Scientist: This site mixes charged and polar side chains with exposed hydrophobic ones, mostly on helices, so a binder must cover greasy patches while giving nearby charges suitable partners. It belongs to a DUF4168 domain-containing protein from an unclassified Gloeocapsa.

The target is: MYLRRLCYLTLIASLVTYSISISAQSVDEQQINMYAQAALEIETHRQRAYQEIQTILGKTPPPIVCNQPRSYNSLPAAAEKVAISYCQTSENIVEKSGLTVTEFNQITQKISEDQELERRVQNVIIELQKP

The starting nanobody is: QVQLVESGGGLVQAGGSLRLSCAASRRLLIGTSMAWFRQAPGKEREFVAKIEWSGGTTTYGDSVKGRFTISRDKGKNTVYLQMDSLKPEDTAVYYCAASGLFGYFTRPEEFKYWGQGTQVTVSS

Modelled complex:
């Protein structure tokens, strides 16, 4: 459904119809940089946590989704403790980055849906990993 | 956009070995995974193996564990599937797949990019 806006100008009175594309929720460059730095740091902790949980379980862990406790709360107590610690560390990294957890998760979702945004994030990750 | 190109499929006798390759058109990054899936006629696509690109953590489907090995060469931007002790039930089209950034699951819907597939036929 298009929002059409009729605009009247006082000196030149004409009916102008605008089509408005709603894309105002784009991720800006500063947010991309904060996101990429946080995600890169979180990935290091995720790899460590998953290796530790894999050792405890004797098999590959299920996906841990930190805002969904059901993804890890049925694990054996030792593995659940590792998952909780990883999720707390991840939240702290996001908050230190200057993003809220909500903003971080929204950007993650947008990356899955927007190839150009994913490419912009990938380019920042590449730059961050250069010696 | 990542384009994936499989190679190495073919006809092999039971008990034999085959090595599949999948070359990616772009450098793969930390937080991505590469996987192999397979599909036999009339069956659903089955997870075979996954490797996390940066850390190298591997995951295998139960039917291939101990016989198949997934590996990668980061310099060549390529993932491999070494298939040993092949059985007629391993006959399928094998697909290479890649996740988007931070995709860590083994379900097909978590994989953004797919190759066209390569046929593996294991004769008795």
């Amino acid at each position: 459904m298009y929002l059409r806006r009729l605009c009247y100008l006082t000196l030149i009175a004409s009916l102008v119809t605008y089509s408005i594309s709603i894309s105002a929720q784009s991720v800006d460059e500063q947010q991309i940089n904060m996101y990429a730095q946080a995600a890169l740091e979180i990935e290091t902790h995720r790899q460590r946590a998953y290796q530790e949980i894999q050792t405890i379980l004797g098999k590959t862990p299920p996906p841990i989704v930190c805002n969904q406790p059901r993804s890890y709360n049925s694990l054996p107590a030792a593995a659940e403790k590792v998952a909780i610690s990883y999720c707390q560390t991840s939240e702290n990294i996001v908050e230190k980055s200057g993003l809220t957890v909500t903003e971080f998760n929204q950007i993650t979702q947008k990356i899955s849906e927007d190839q150009e945004l994913e490419r912009r994030v990938q380019n920042v990750i590449i730059e961050l990993q250069k010696p | 956009q990542v384009q994936l190109v499989e190679s190495g499929g073919g006809l092999v006798q039971a008990g034999g070995s085959l090595r599949l390759s999948c070359a990616a058109s772009r450098r793969l990054l930390i937080g991505t995974s590469m996987a192999w899936f397979r599909q036999a006629p009339g069956k659903e696509r089955e997870f075979v193996a996954k490797i996390e690109w940066s850390g190298g953590t591997t995951t295998y489907g139960d039917s291939v564990k101990g016989r198949f090995t997934i590996s990668r060469d980061k310099g060549k931007n390529t993932v491999y599937l070494q298939m040993d002790s092949l059985k007629p039930e391993d006959t399928a089209v094998y697909y290479c797949a890649a996740s988007g950034l931070f995709g860590y699951f083994t379900r097909p819907e978590e994989f953004k990019y797919w190759g066209q597939g390569t046929q593996v036929t294991v004769s008795s």

Colleague: The structures and binding effects are all model predictions, and experiments might show something different.

Scientist: What does K112N in the binder's CDR3 do?

Colleague: It ranks worse. The lysine rests against target S112 and forms a salt bridge with target E118. Asparagine is shorter and neutral, so it probably loses that pairing, though the design cannot be placed reliably.

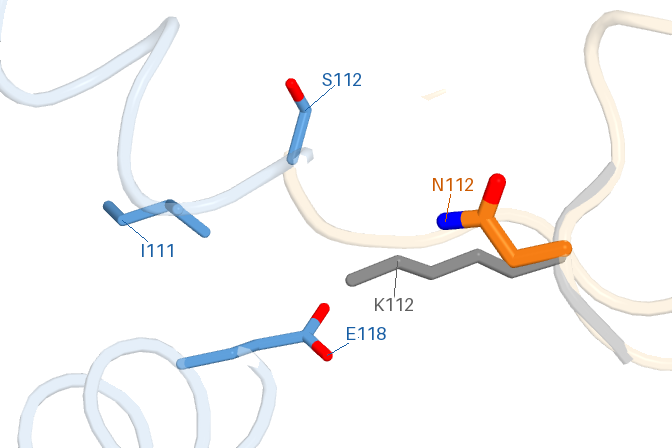
K112N is overlaid on the parent's pose near target I111, S112 and E118, with the old side chain gray, the new orange and target residues blue. Here and below, any dashes link polar atoms that lie close in one sampled model; only those that persist from model to model count as bonds in the text.

Scientist: And Y104I, in the same loop?

Colleague: Binding is predicted to weaken. The tyrosine hydrogen-bonds to target E43 and lies against E43 and R46. The new pose is uncertain, but isoleucine offers neither a hydroxyl nor a flat ring.

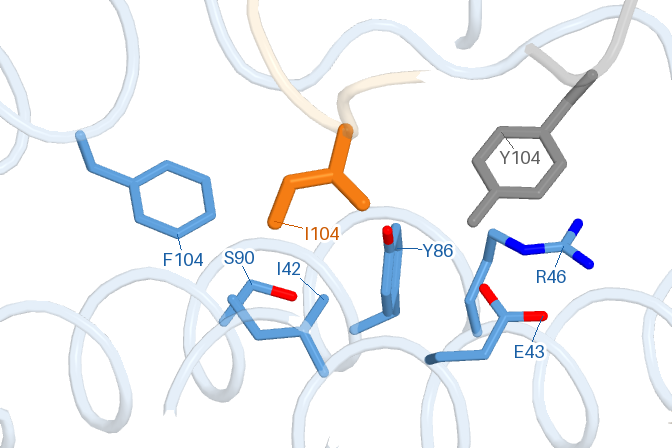
Y104I is overlaid on the parent's pose near target E43 and R46.

Scientist: What about T59Q in CDR2?

Colleague: It ranks about the same. Either polar side chain touches target T60, so extra length seems to add nothing. The parent sequence keeps threonine.

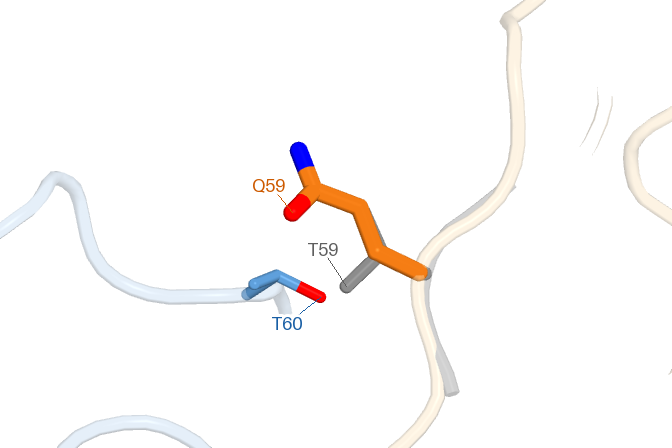
T59Q appears beside target T60.

Scientist: How does Y113R in CDR3 fare?

Colleague: It scores above the start and becomes the parent sequence. The contacts don't explain why: tyrosine's hydrogen bond to target E118 disappears, arginine finds no lasting partner, and binder T59 leaves target T60.

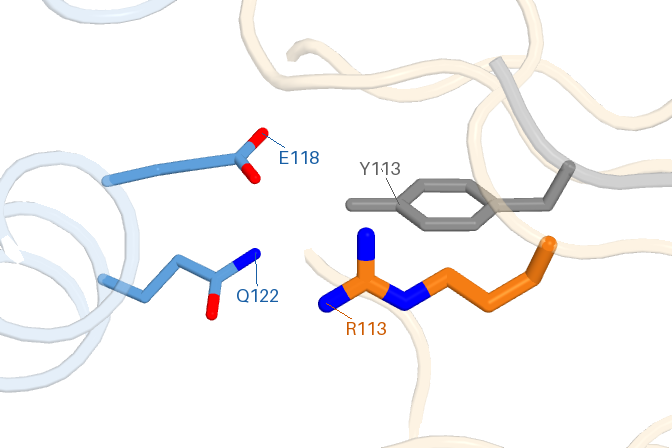
Y113R is shown with target E118 and Q122.

Scientist: Suppose I30V in CDR1 comes with K112R?

Colleague: The pair is predicted to boost binding, and both carry forward. The smaller valine keeps target L40 but loses E43. In this parent, lysine hydrogen-bonds to the backbone of target S112. Arginine bonds to the backbones of both I111 and S112 and forms a salt bridge with E118. Its broad, charged guanidinium group can serve several acceptors at once, a plausible benefit, although neither mutation is isolated.

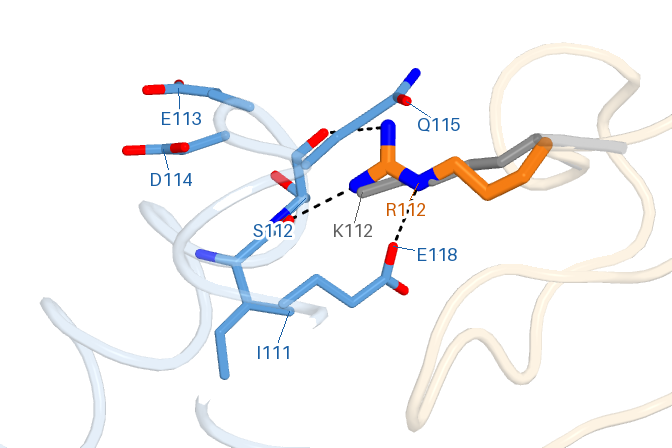
K112R is shown with target I111, S112 and E118.

Scientist: What about S54N in CDR2 together with Y104E, F105Y and R113G?

Colleague: That design ranks far worse and has no dependable pose. In the parent, S54 and R113 only graze target Q47 and Q115, respectively, while F105 meets target P63. Y104E replaces a hydrogen-bond donor with a negative charge beside target E43. Repulsion is plausible, but any of these mutations could contribute.

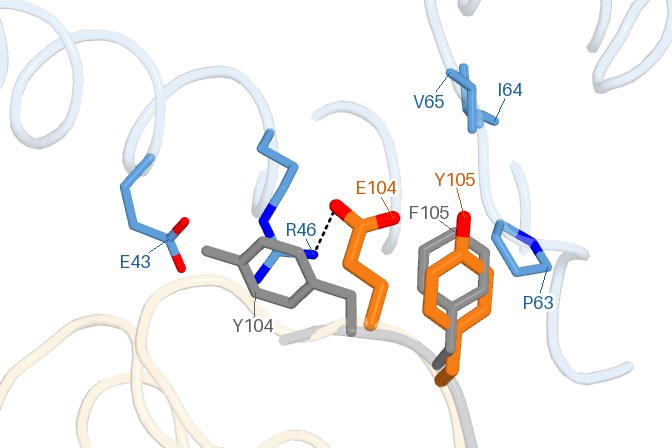
Y104E and F105Y appear with target E43, R46 and P63.

Scientist: And F102V alone, in CDR3?

Colleague: It is predicted to bind far more weakly. Phenylalanine covers a hydrophobic patch formed by target A39 and I125. Valine is probably too short to span it, though its placement is unresolved.

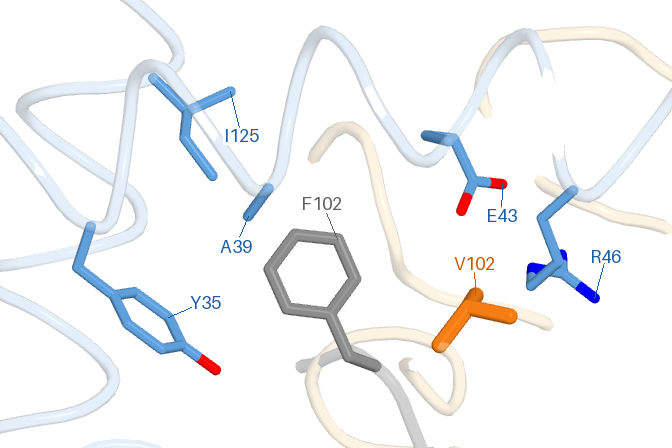
F102V is shown with target Y35, A39 and I125.

Scientist: What if R112K and R113Y restore the starting residues there?

Colleague: The calculation disfavors that. Tyrosine regains its hydrogen bond to target E118, and binder V30 picks up target E43. Lysine keeps the E118 salt bridge and the bond to target I111's backbone but loses S112. That may matter, as may undoing Y113R. Both arginines stay.

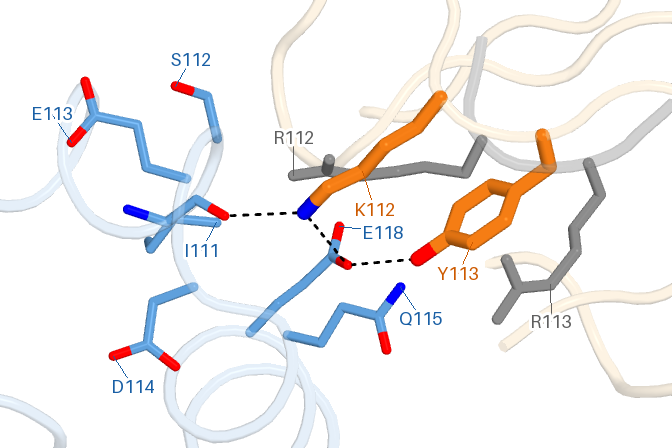
R112K and R113Y appear with target I111, S112 and E118.

Scientist: How about G55S in CDR2 with L101I in CDR3?

Colleague: Together they score far below the parent sequence. G55 only brushes target Q47, whereas L101 nestles among target E118, V121, Q122 and I125, its backbone hydrogen-bonding to E118. Altered branching or the loss of glycine's flexibility could be responsible, and there is no trustworthy pose to help decide.

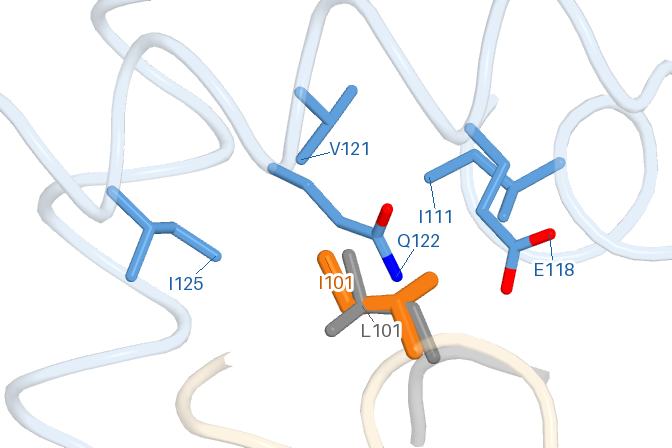
L101I is shown with target E118, V121, Q122 and I125.

Scientist: And L101F by itself?

Colleague: It is predicted to diminish binding sharply. Phenylalanine remains hydrophobic, but its rigid ring may not fit where leucine meets target V121 and I125. The resulting geometry is uncertain.

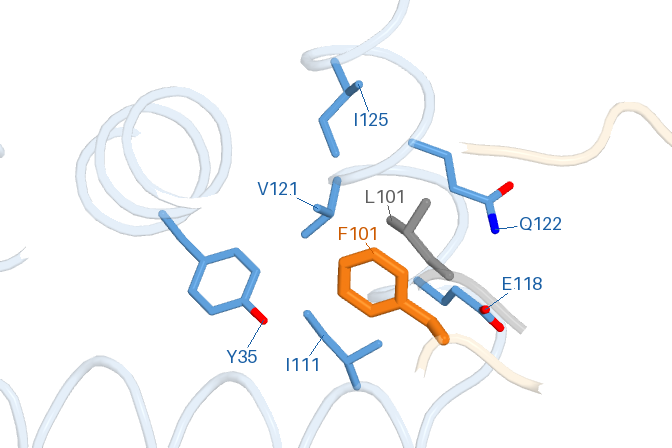
L101F appears with target Y35, V121 and I125.

Scientist: What does L101A with F105L do?

Colleague: It ranks far worse, with no reliable placement. Alanine would shed most of leucine's contact along the target helix, while F105L removes the ring next to target P63. Lost packing is a likely cause, but the two effects cannot be separated.

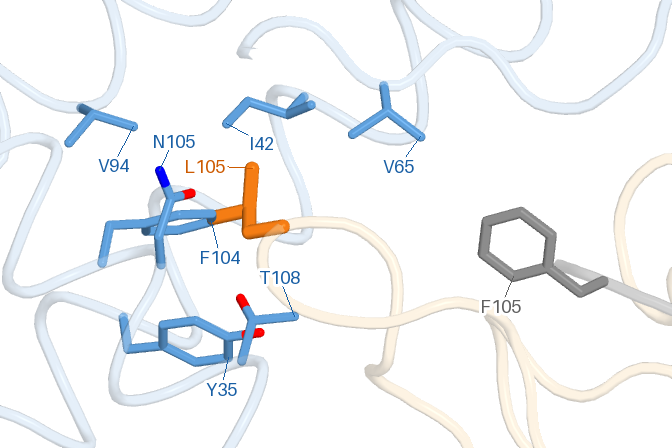
F105L is overlaid on the parent's pose, with target Y35, I42 and V65 drawn.

Scientist: What happens with R112N?

Colleague: Predicted binding is much weaker. Asparagine holds none of arginine's contacts with target I111, S112 or E118. The binder shifts: its V30 and F102 touch target E43 and its T59 touches target T60, while F105 leaves target P63. Together with K112N, this suggests that position 112 needs reach and positive charge.

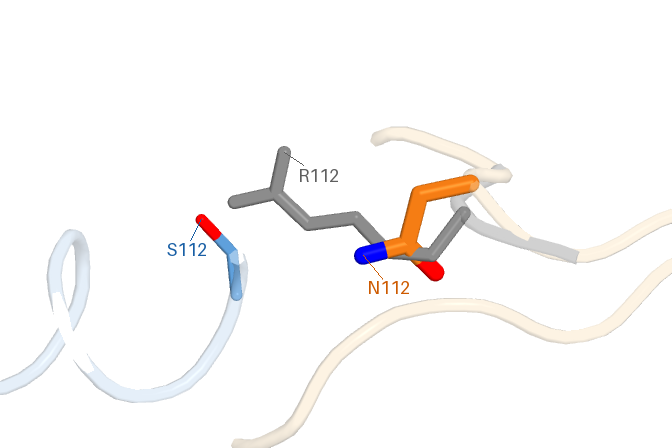
R112N appears near target S112, with the old binder overlaid on the new pose.

Scientist: And G103M in CDR3?

Colleague: This design is predicted to bind more tightly and becomes the parent sequence. Glycine has no consistent contact, whereas methionine reaches target S112. Binder F102 also gains target Y35, while L101 loses target Q122. The flexible side chain probably fills unused space at the interface.

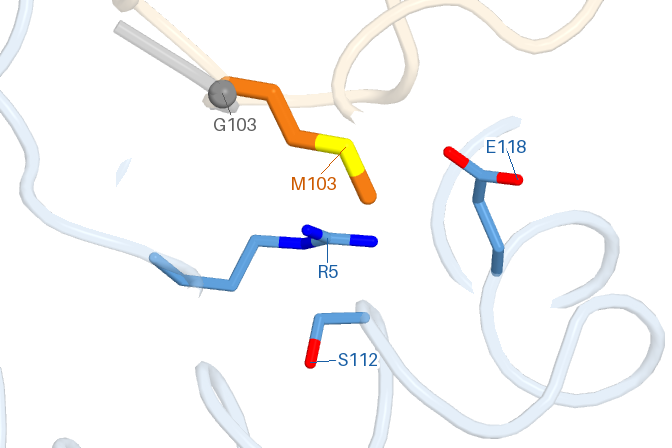
G103M is shown with target R5, S112 and E118.

Scientist: What comes of combining V30I, G55W, L101I and F105G?

Colleague: The calculation favors the combination, and all four carry forward. Where glycine skims target Q47 and Q51, tryptophan lies across E43, T44 and Q47 and hydrogen-bonds to E43, which suits a broad ring bearing an NH donor. Binder I30 keeps target L40 and E43 but loses Q129. Binder I101 retains the backbone bond to target E118, trading V121 and I125 for Q122. F105G gives up target R5, L6, Y8 and P63.

The pose shifts, with binder M103 gaining target I111 and F102 losing target Y35. No single mutation can take the credit, but isoleucine at 101 is evidently tolerated in this setting.

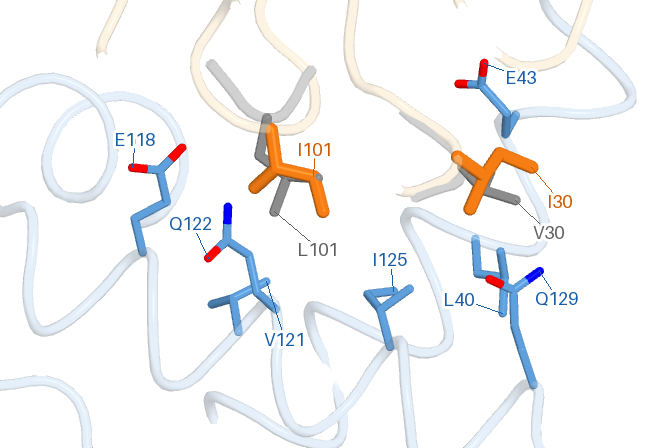
L101I and V30I appear with target L40, E43, E118 and Q122.

Scientist: How about W55V with F102L?

Colleague: That scores far below the parent sequence. Valine touches target Q47 and Y50 but loses T44 and E43, hydrogen bond included. Leucine keeps target A39 but not I125. As the binder moves, its S54 hydrogen-bonds to target Q47 and its I101 reaches target I125, apparently too little to replace the two rings.

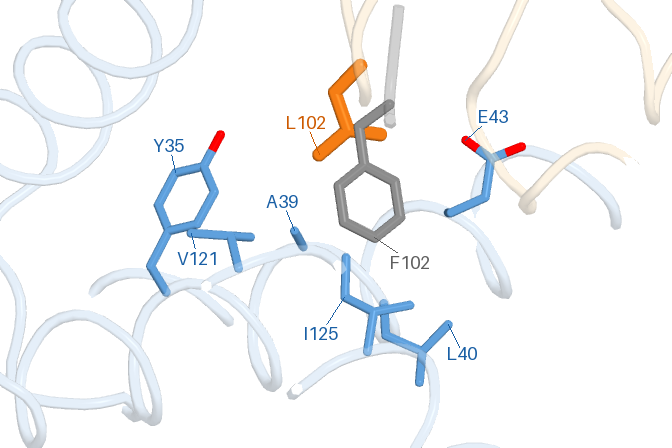
F102L is shown with target Y35, A39 and I125.

Scientist: And Y104W?

Colleague: It ranks worse. Tryptophan sits against target E43 and R46 but lacks tyrosine's hydrogen bond to E43. An aromatic ring alone therefore seems insufficient, and the hydroxyl's position probably matters.

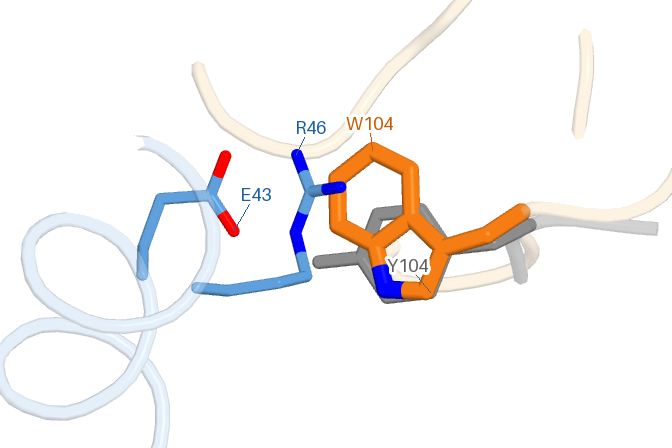
Y104W appears with target E43 and R46.

Scientist: Which design is best overall?

Colleague: The one carrying G55W, L101I, G103M, F105G, K112R and Y113R, with position 30 back at isoleucine. It ranks far better than the start, and its interface is predicted with confidence.

Its sequence is: QVQLVESGGGLVQAGGSLRLSCAASRRLLIGTSMAWFRQAPGKEREFVAKIEWSWGTTTYGDSVKGRFTISRDKGKNTVYLQMDSLKPEDTAVYYCAASGIFMYGTRPEEFRRWGQGTQVTVSS

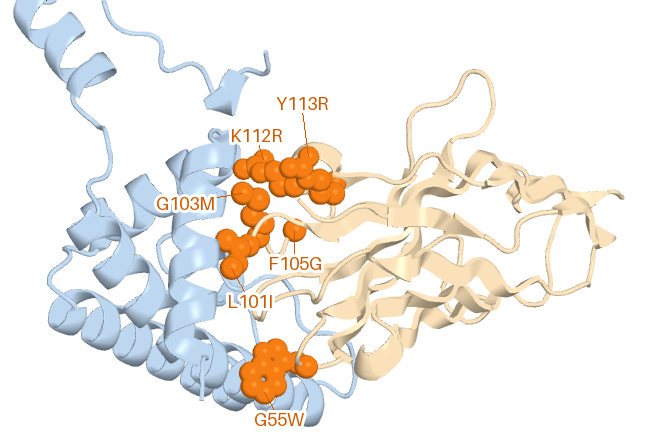
The whole complex shows the target pale blue and the binder pale orange, with side chains that differ from the start as orange spheres.

Scientist: So what does this target want from a binder?

Colleague: The predictions favor arginine at binder position 112, pairing with target E118 and the nearby backbone, and tyrosine at 104, hydrogen-bonding to target E43. They favor phenylalanine at 102 over target A39 and I125, and methionine at 103 against target I111 and S112. Tryptophan at 55 gives E43 another donor, though its support comes only from combined mutations. Position 101 seems to suit a medium aliphatic side chain, leucine or isoleucine depending on context. Arginine is preferred to tyrosine at 113, for unclear reasons.

Around these, binder L29 and I30 cover target I126 and L40, and binder E52 pairs with target R46 despite lying near the like charge of E43. The predictions argue against a short neutral residue at 112, shrinking 102, placing phenylalanine at 101 or giving up the tyrosine at 104.